# Shaping a minibinder against an anti-sigma factor antagonist

The starting design is a 67-residue minibinder whose three helices rest against an anti-sigma factor antagonist from Leptospiraceae.

Starting design: DIFEDISRWYPEEADYARDVLRRMARLLWRGRPQSPRLLAAFDRAVRRGDLDALRQVDRAVSELEAQ

Target: MAKFEFPSLVIETTSIEIKGEVVQLVSFVGQITNTNAYEINRNITSVFEEGIYQIILDLKKLEYINSIGVATLIGIIKTVETQKGKIKIGGLNHFLENVIQLMDLPKKVQIYHTKEEAILNWT

In silico complex, binder last:
């Protein structure tokens, strides 16, 4: 487990194996605000392990998001798609529902109530 | 959060703000990301209820869309 600390936000990462596939579980804990967003975006690529594009985002503990945070999430999803990987999101909440309504997310981006549900449905 | 801030606007203005945010997200999806400064200007305009500032963000977004 790795931990990336920012003002008002911690990003926690771990690798798990699902049916012979290495999947990176990434949790956002706290807030994405104007105060921390530059540092987050400057360092976001180092949070993800190079060469692993099987991703579960856990957003259950993401308490607040602004437009910069929305752009960060879109950037992550776009990177995984460009690399022909797979991304699932656990921890559906009110603002994630709004993000979904704003966007035509690729249909292969599947969203679950929890990260555990995303793990169970990884295929 | 930003969506809560938008919901405080009159309905037509809230729809306008959502449209600007949607267009910024679409540009990013197409590989045309906006600068953090433009996104921050959007957040400030919405938080303050500043329609003139939002129109300036809209203009910048439109210029990016035209490229």
């Amino acid at each position: 487990m790795a931990k990336f600390e920012f003002p008002s936000l911690v990003i926690e990462t771990t690798s798990i194996e699902i049916k012979g596939e290495v999947v990176q579980l990434v949790s956002f804990v706290g807030q994405i605000t104007n105060t921390n967003a530059y540092e987050i975006n400057r360092n976001i690529t180092s949070v993800f392990e190079e060469g692993i594009y099987q991703i579960i985002l856990d957003l259950k503990k993401l308490e607040y998001i602004n437009s910069i945070g929305v752009a960060t999430l879109i950037g992550i999803i776009k990177t995984v798609e460009t690399q022909k990987g797979k991304i699932k999101i656990g921890g559906l909440n009110h603002f994630l529902e709004n993000v979904i309504q704003l966007m035509d997310l690729p249909k292969k981006v599947q969203i679950y109530h929890t990260k555990e549900e995303a793990i169970l449905n990884w295929t | 959060d930003i969506f809560e801030d938008i919901s405080r606007w009159y309905p037509e203005e809230a729809d306008y703000a959502r449209d600007v945010l949607r267009r910024m997200a679409r540009l990013l999806w197409r590989g045309r990301p906006q600068s953090p400064r433009l996104l921050a200007a959007f957040d400030r305009a919405v938080r303050r209820g500043d329609l003139d500032a939002l129109r300036q963000v809209d203009r910048a977004v439109s210029e990016l869309e035209a490229q």

In binder helix 1, I2 pairs its backbone with target I65, and F3 lies against a patch around target F95. Helix 2 runs along a largely nonpolar surface that includes target A71, I74 and L102. Helix 3 meets target N66, S67 and I68, where a loop becomes a helix.

All structures and effects on binding described here come from computation rather than measurement. Each design is compared with the parent sequence, meaning the best so far, and every change is to the binder.

## Helix 3 and the surrounding contacts

Binder D43 hydrogen-bonds to target N66 and S67, including the S67 backbone. What does D43E do?

Result: The design is a much poorer predicted binder, with no reliable placement on the target. Glutamate keeps the charge but adds a carbon, which suggests that reach matters here.

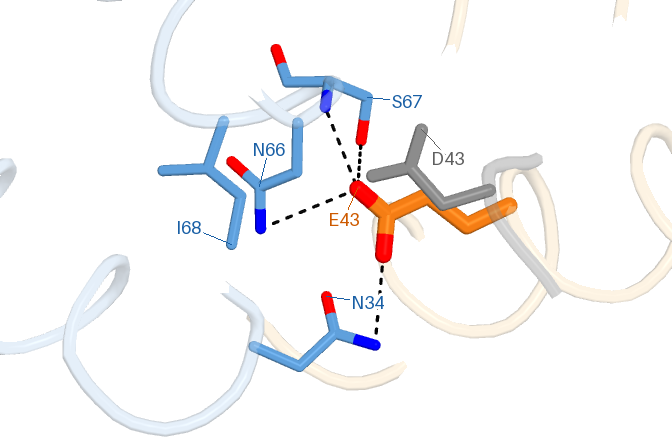
D43E beside target N66, S67 and I68, with the old side chain gray, the new one orange and target residues blue. Each close-up shows one of several predicted models, with close polar atoms joined by dashes; the text goes by what most predictions agree on, which may be fewer bonds.

Binder F42 rests on target S67, beside the hydrogen bonds of D43. How do F42Q and D43Q fare together?

Result: The pair is computed to be strongly unfavorable, and the binding arrangement is uncertain. Losing the ring, the charge or both could be responsible.

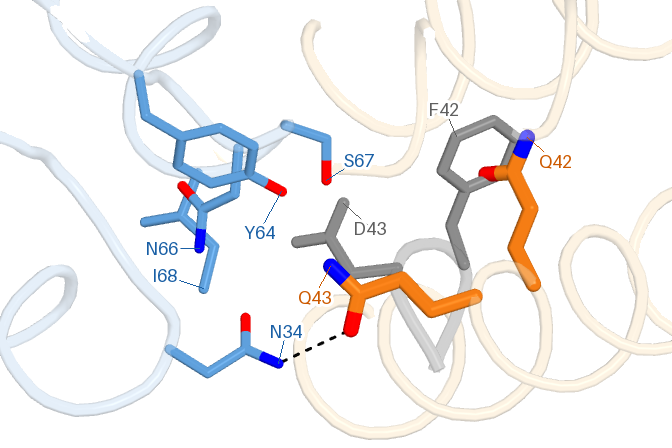
F42Q and D43Q near target Y64, N66 and S67.

Binder I2 touches target N66, while W29 lies across target I77, K78, E81 and P106. What follows from I2V with W29E?

Result: These changes are expected to hurt. V2 keeps the contacts of isoleucine, but E29 only grazes target I74 and K78. Lost tryptophan packing is the likelier cause, apparently outweighing new contacts from binder D1 and P36, though neither change is tested alone.

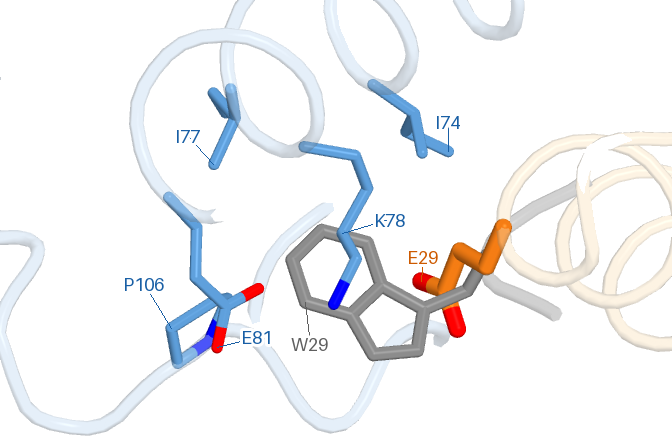
W29E beside target I77, K78, E81 and P106.

Binder F3 contacts target V70, F95, N98, V99 and L102, W29 covers target I77 and K78, and F42 meets target S67. What if F3E, W29M and F42L replace all three aromatics?

Result: By the model, this design is less likely to bind. Its position on the target is too uncertain to trace the loss to one change.

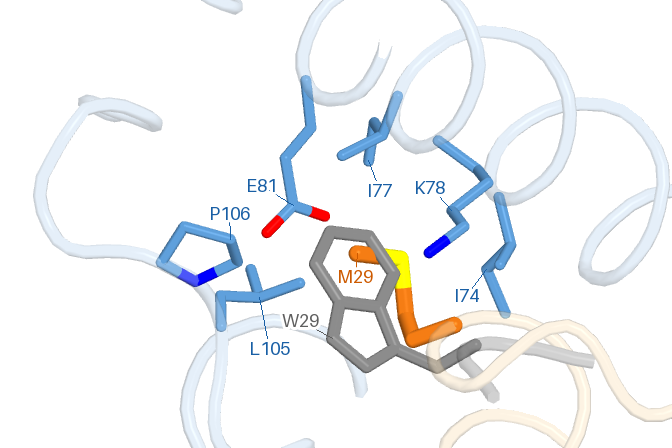
W29M near target I74, I77, K78 and L105.

What does D43Q alone do at the position that bonds to target N66 and S67?

Result: It is expected to hurt greatly, and no dependable complex emerges. The change is thus damaging even with F42 intact. Glutamine can hydrogen-bond, but its length and neutrality probably suit this site poorly.

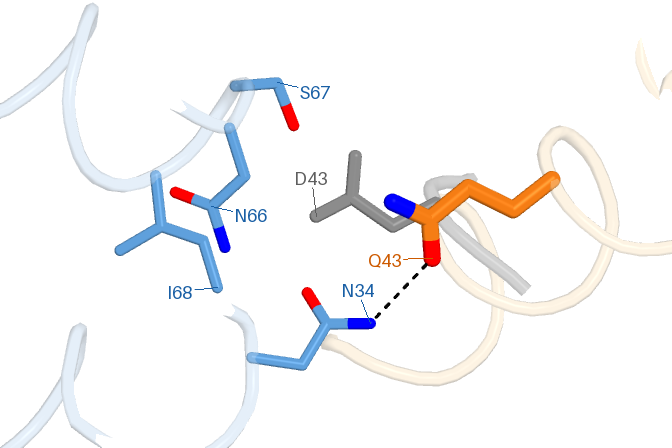
D43Q beside target N66, S67 and I68.

Binder R22 leans on target L102, and D43 bonds to target N66 and S67. How does R22F with D43T compare?

Result: This is a far poorer predicted binder, without a clear docking position. Threonine cannot reproduce a carboxylate's bonding, a plausible cause, although R22F may contribute.

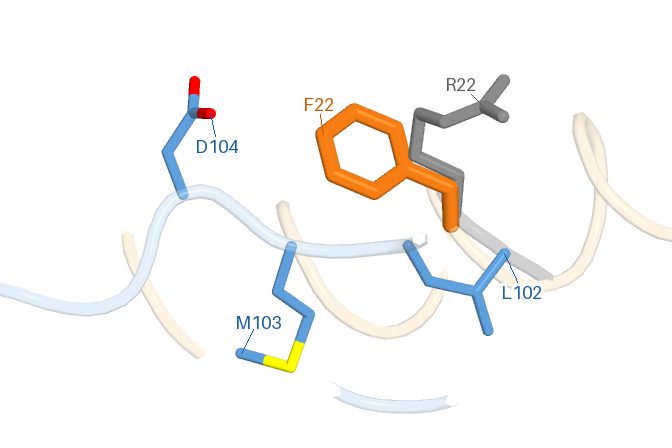
R22F near target L102, M103 and D104, with the variant laid onto the earlier design's pose.

The ring of binder F42 contacts only target S67. What is the effect of F42M?

Result: The change is computed to be highly unfavorable, and the binder has no settled placement. So modest a contact hardly explains the loss. The ring may also brace the binder's own helices.

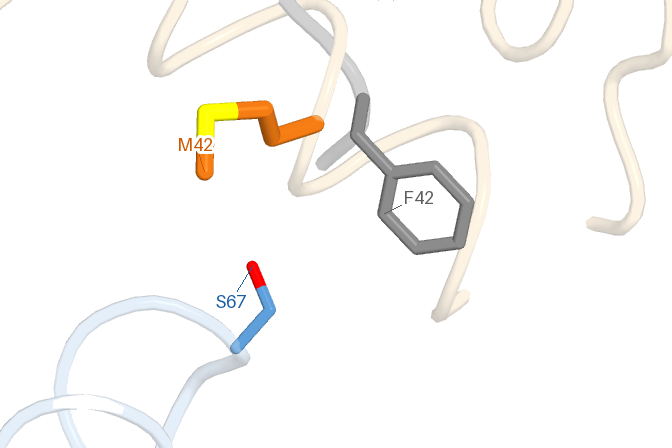
F42M next to target S67.

What happens when D43Y puts a phenol in place of the carboxylate that bonds to target N66 and S67?

Result: The model makes binding much less likely and offers no trustworthy arrangement. A bulky neutral ring probably cannot fit where aspartate approaches the target backbone.

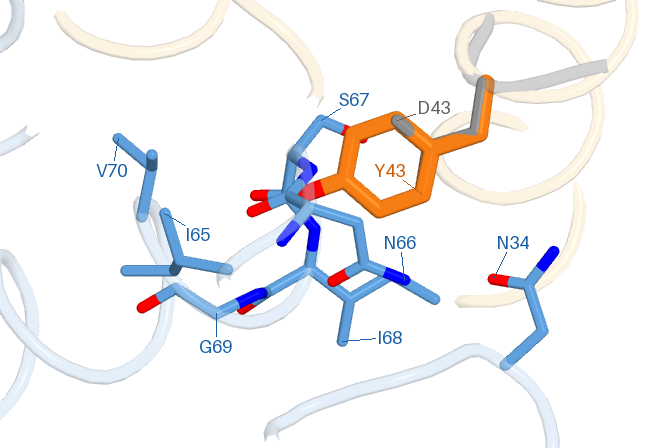
D43Y overlaid on the earlier design's pose, near target N66, S67, I68 and G69.

Binder I2 and D43 both touch target N66. How do the conservative changes I2L and D43E fare?

Result: They are expected to hurt severely, leaving the complex ill defined. D43E does this alone, and I2L does not rescue it. The starting design remains the parent sequence.

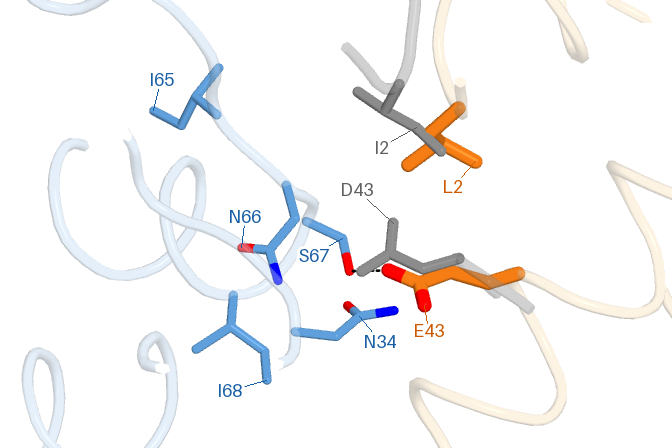
I2L and D43E around target I65, N66 and S67.

## The F95 patch and the length of helix 3

Binder F3 spreads over the patch around target F95, while P36 only brushes target I68. What do F3E and P36M do?

Result: The design is a better predicted binder and becomes the parent sequence. E3 retains only the contact with target F95, M36 packs against target Y38 and I68, and W29 gains target L105. Methionine's longer nonpolar reach may offset the lost ring, but neither change can be credited separately.

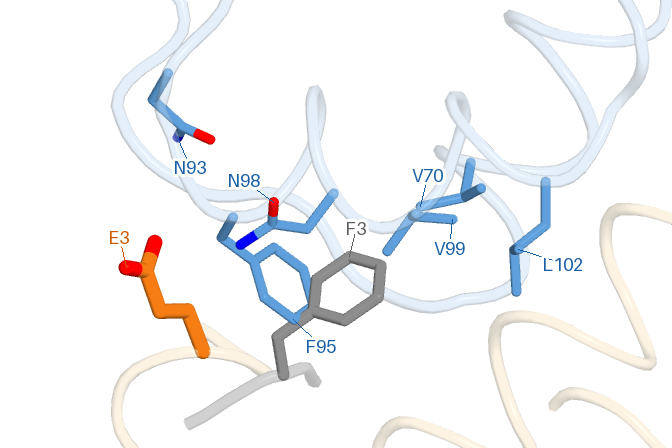
F3E among target V70, F95, N98, V99 and L102.

Binder R47 makes glancing contact with target N34. How does R47I fare?

Result: It is computed to be favorable and is carried forward. I47 merely skims target Y64, while binder D1 leaves that residue for target I65 and F95 and a hydrogen bond to target N93. The local contact explains little, so the benefit may be indirect.

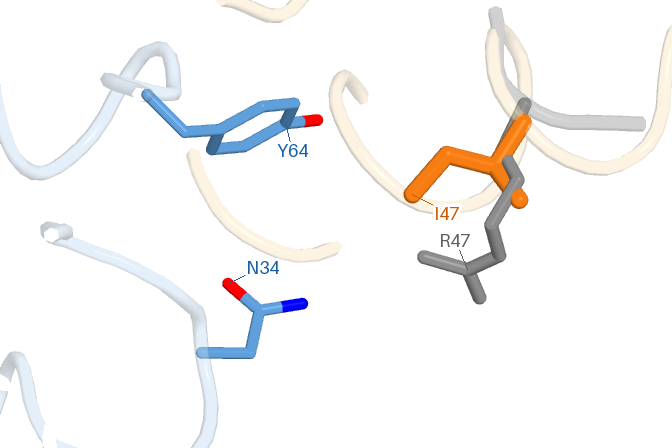
R47I near target N34 and Y64.

Binder L39 sits against target S67 and I68, and its backbone hydrogen-bonds to S67. What does L39V do?

Result: The design is far less likely to bind, by the model. V39 touches both residues but loses the hydrogen bond, and binder I2, L21 and M36 lose contact with target N66, S67 and I68, respectively. Shorter, β-branched valine may alter how the whole binder seats.

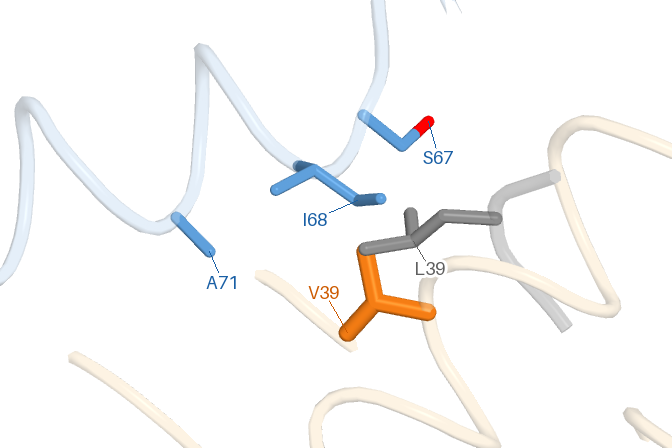
L39V beside target S67, I68 and A71.

In the current parent sequence, D43 still bonds to target N66 and S67. What does D43E do in this setting?

Result: It is again computed to be very unfavorable. E43 still hydrogen-bonds to target S67 but no longer packs against it, and the bond to target N66 is gone. Binder D1 loses its new contacts, while others appear, including a salt bridge from R26 to target D104. The extra carbon seems to displace the binder.

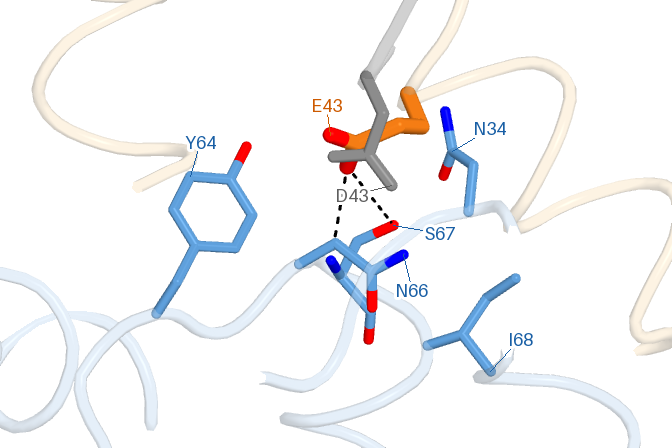
D43E with target Y64, N66, S67 and I68.

## The binder's loops and helix 2

Binder Q34 lies in a loop and has no lasting contact with the target. What is the effect of Q34I?

Result: The change is expected to help, and it joins the parent sequence. I34 makes no consistent contact either, so the interface does not explain the gain. An effect on loop shape is possible.

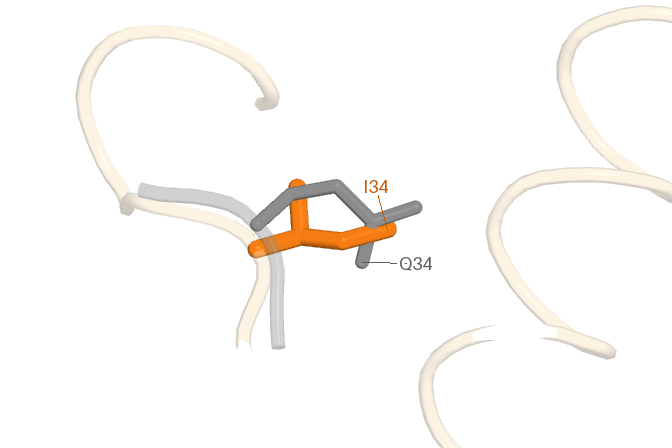
Q34I, with no target residue close enough to be drawn.

Binder R26 just reaches target L102. How does R26F compare?

Result: It gives a much poorer predicted binder that cannot be placed reliably. The faint original contact does not account for this. Perhaps this edge position needs a flexible, charged side chain.

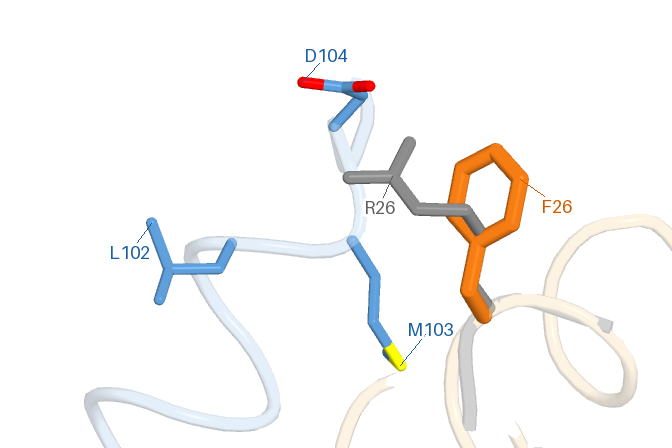
R26F superimposed on the earlier design's pose, near target L102, M103 and D104.

Binder L28 nestles against target A71 and I74, and R30 grazes target K78. What follows from L28F with R30K?

Result: The pair is expected to hurt substantially. F28 keeps the same partners, and K30 has no stable contact. Binder D1 and E3 slip from target I65, N93 and F95 toward N98 and V99. The larger ring may push the binder out of register, though R30K could share the blame.

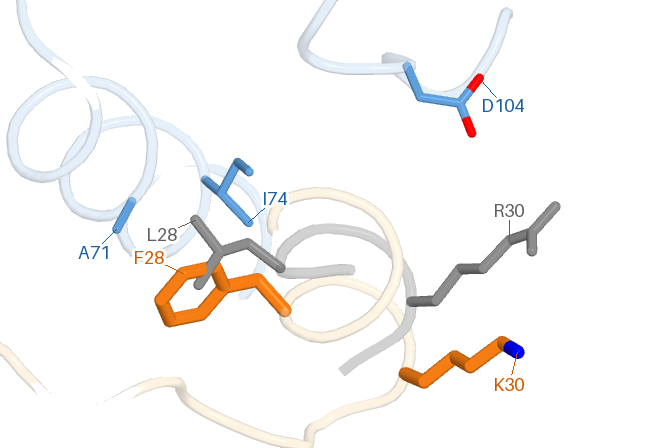
L28F and R30K with target A71, I74 and D104.

Binder D1 touches target I65 and bonds to target N93, R22 rests on target L102, and A25 scarcely reaches target I74, V99 and M103. What do D1S, R22Y and A25V do together?

Result: The design is more likely to bind, by the model, and all three changes are kept. S1 contacts target F95, Y22 stays on target L102, and V25 packs against target I74, V99 and L102. Binder L21 and W29 give up some contacts. Valine plausibly fills space that alanine leaves open, but its contribution is not isolated.

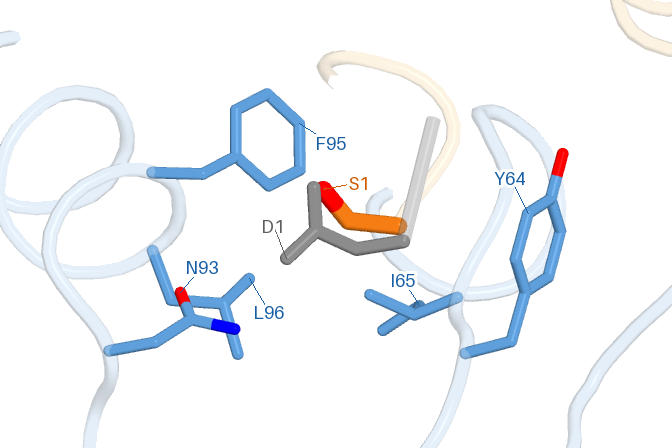
D1S near target I65, N93 and F95.

## The whole interface

The best design carries D1S, F3E, R22Y, A25V, Q34I, P36M and R47I. It is a far better predicted binder than the start, with a confidently modelled interface.

Final design: SIEEDISRWYPEEADYARDVLYRMVRLLWRGRPISMRLLAAFDRAVIRGDLDALRQVDRAVSELEAQ

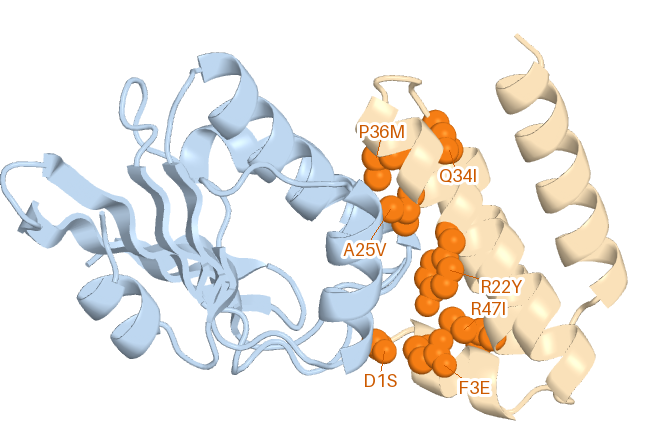
The final complex, with the target pale blue, the binder pale orange and side chains that differ from the start as orange spheres.

The predictions favor aspartate at binder position 43 most clearly. In the final design it hydrogen-bonds to target N66 and S67 and to the backbone of S67 and I68. A short carboxylate suits the exposed backbone NH groups at the start of a helix, and every design with glutamate, glutamine, threonine or tyrosine here fares far worse. Nearby, binder L39 is preferred to valine and F42 to methionine.

Along helix 2, the predictions favor fitted, largely nonpolar packing: Y22 and V25 around target L102, L28 on target A71 and I74, and the broad W29 ring on target I77 and K78. On the flanks, binder M36 reaches target Y38, and I2 pairs its backbone with target I65. Support for these choices comes from combined changes, which also show that position 3 can do without a ring when M36 is present.

Isoleucine is favored at binder positions 34 and 47 despite little or no target contact. Added hydrophobicity is no general remedy, however: the predictions argue against phenylalanine at 26 and, less certainly, at 28, and against altering the length of the side chains that meet target S67.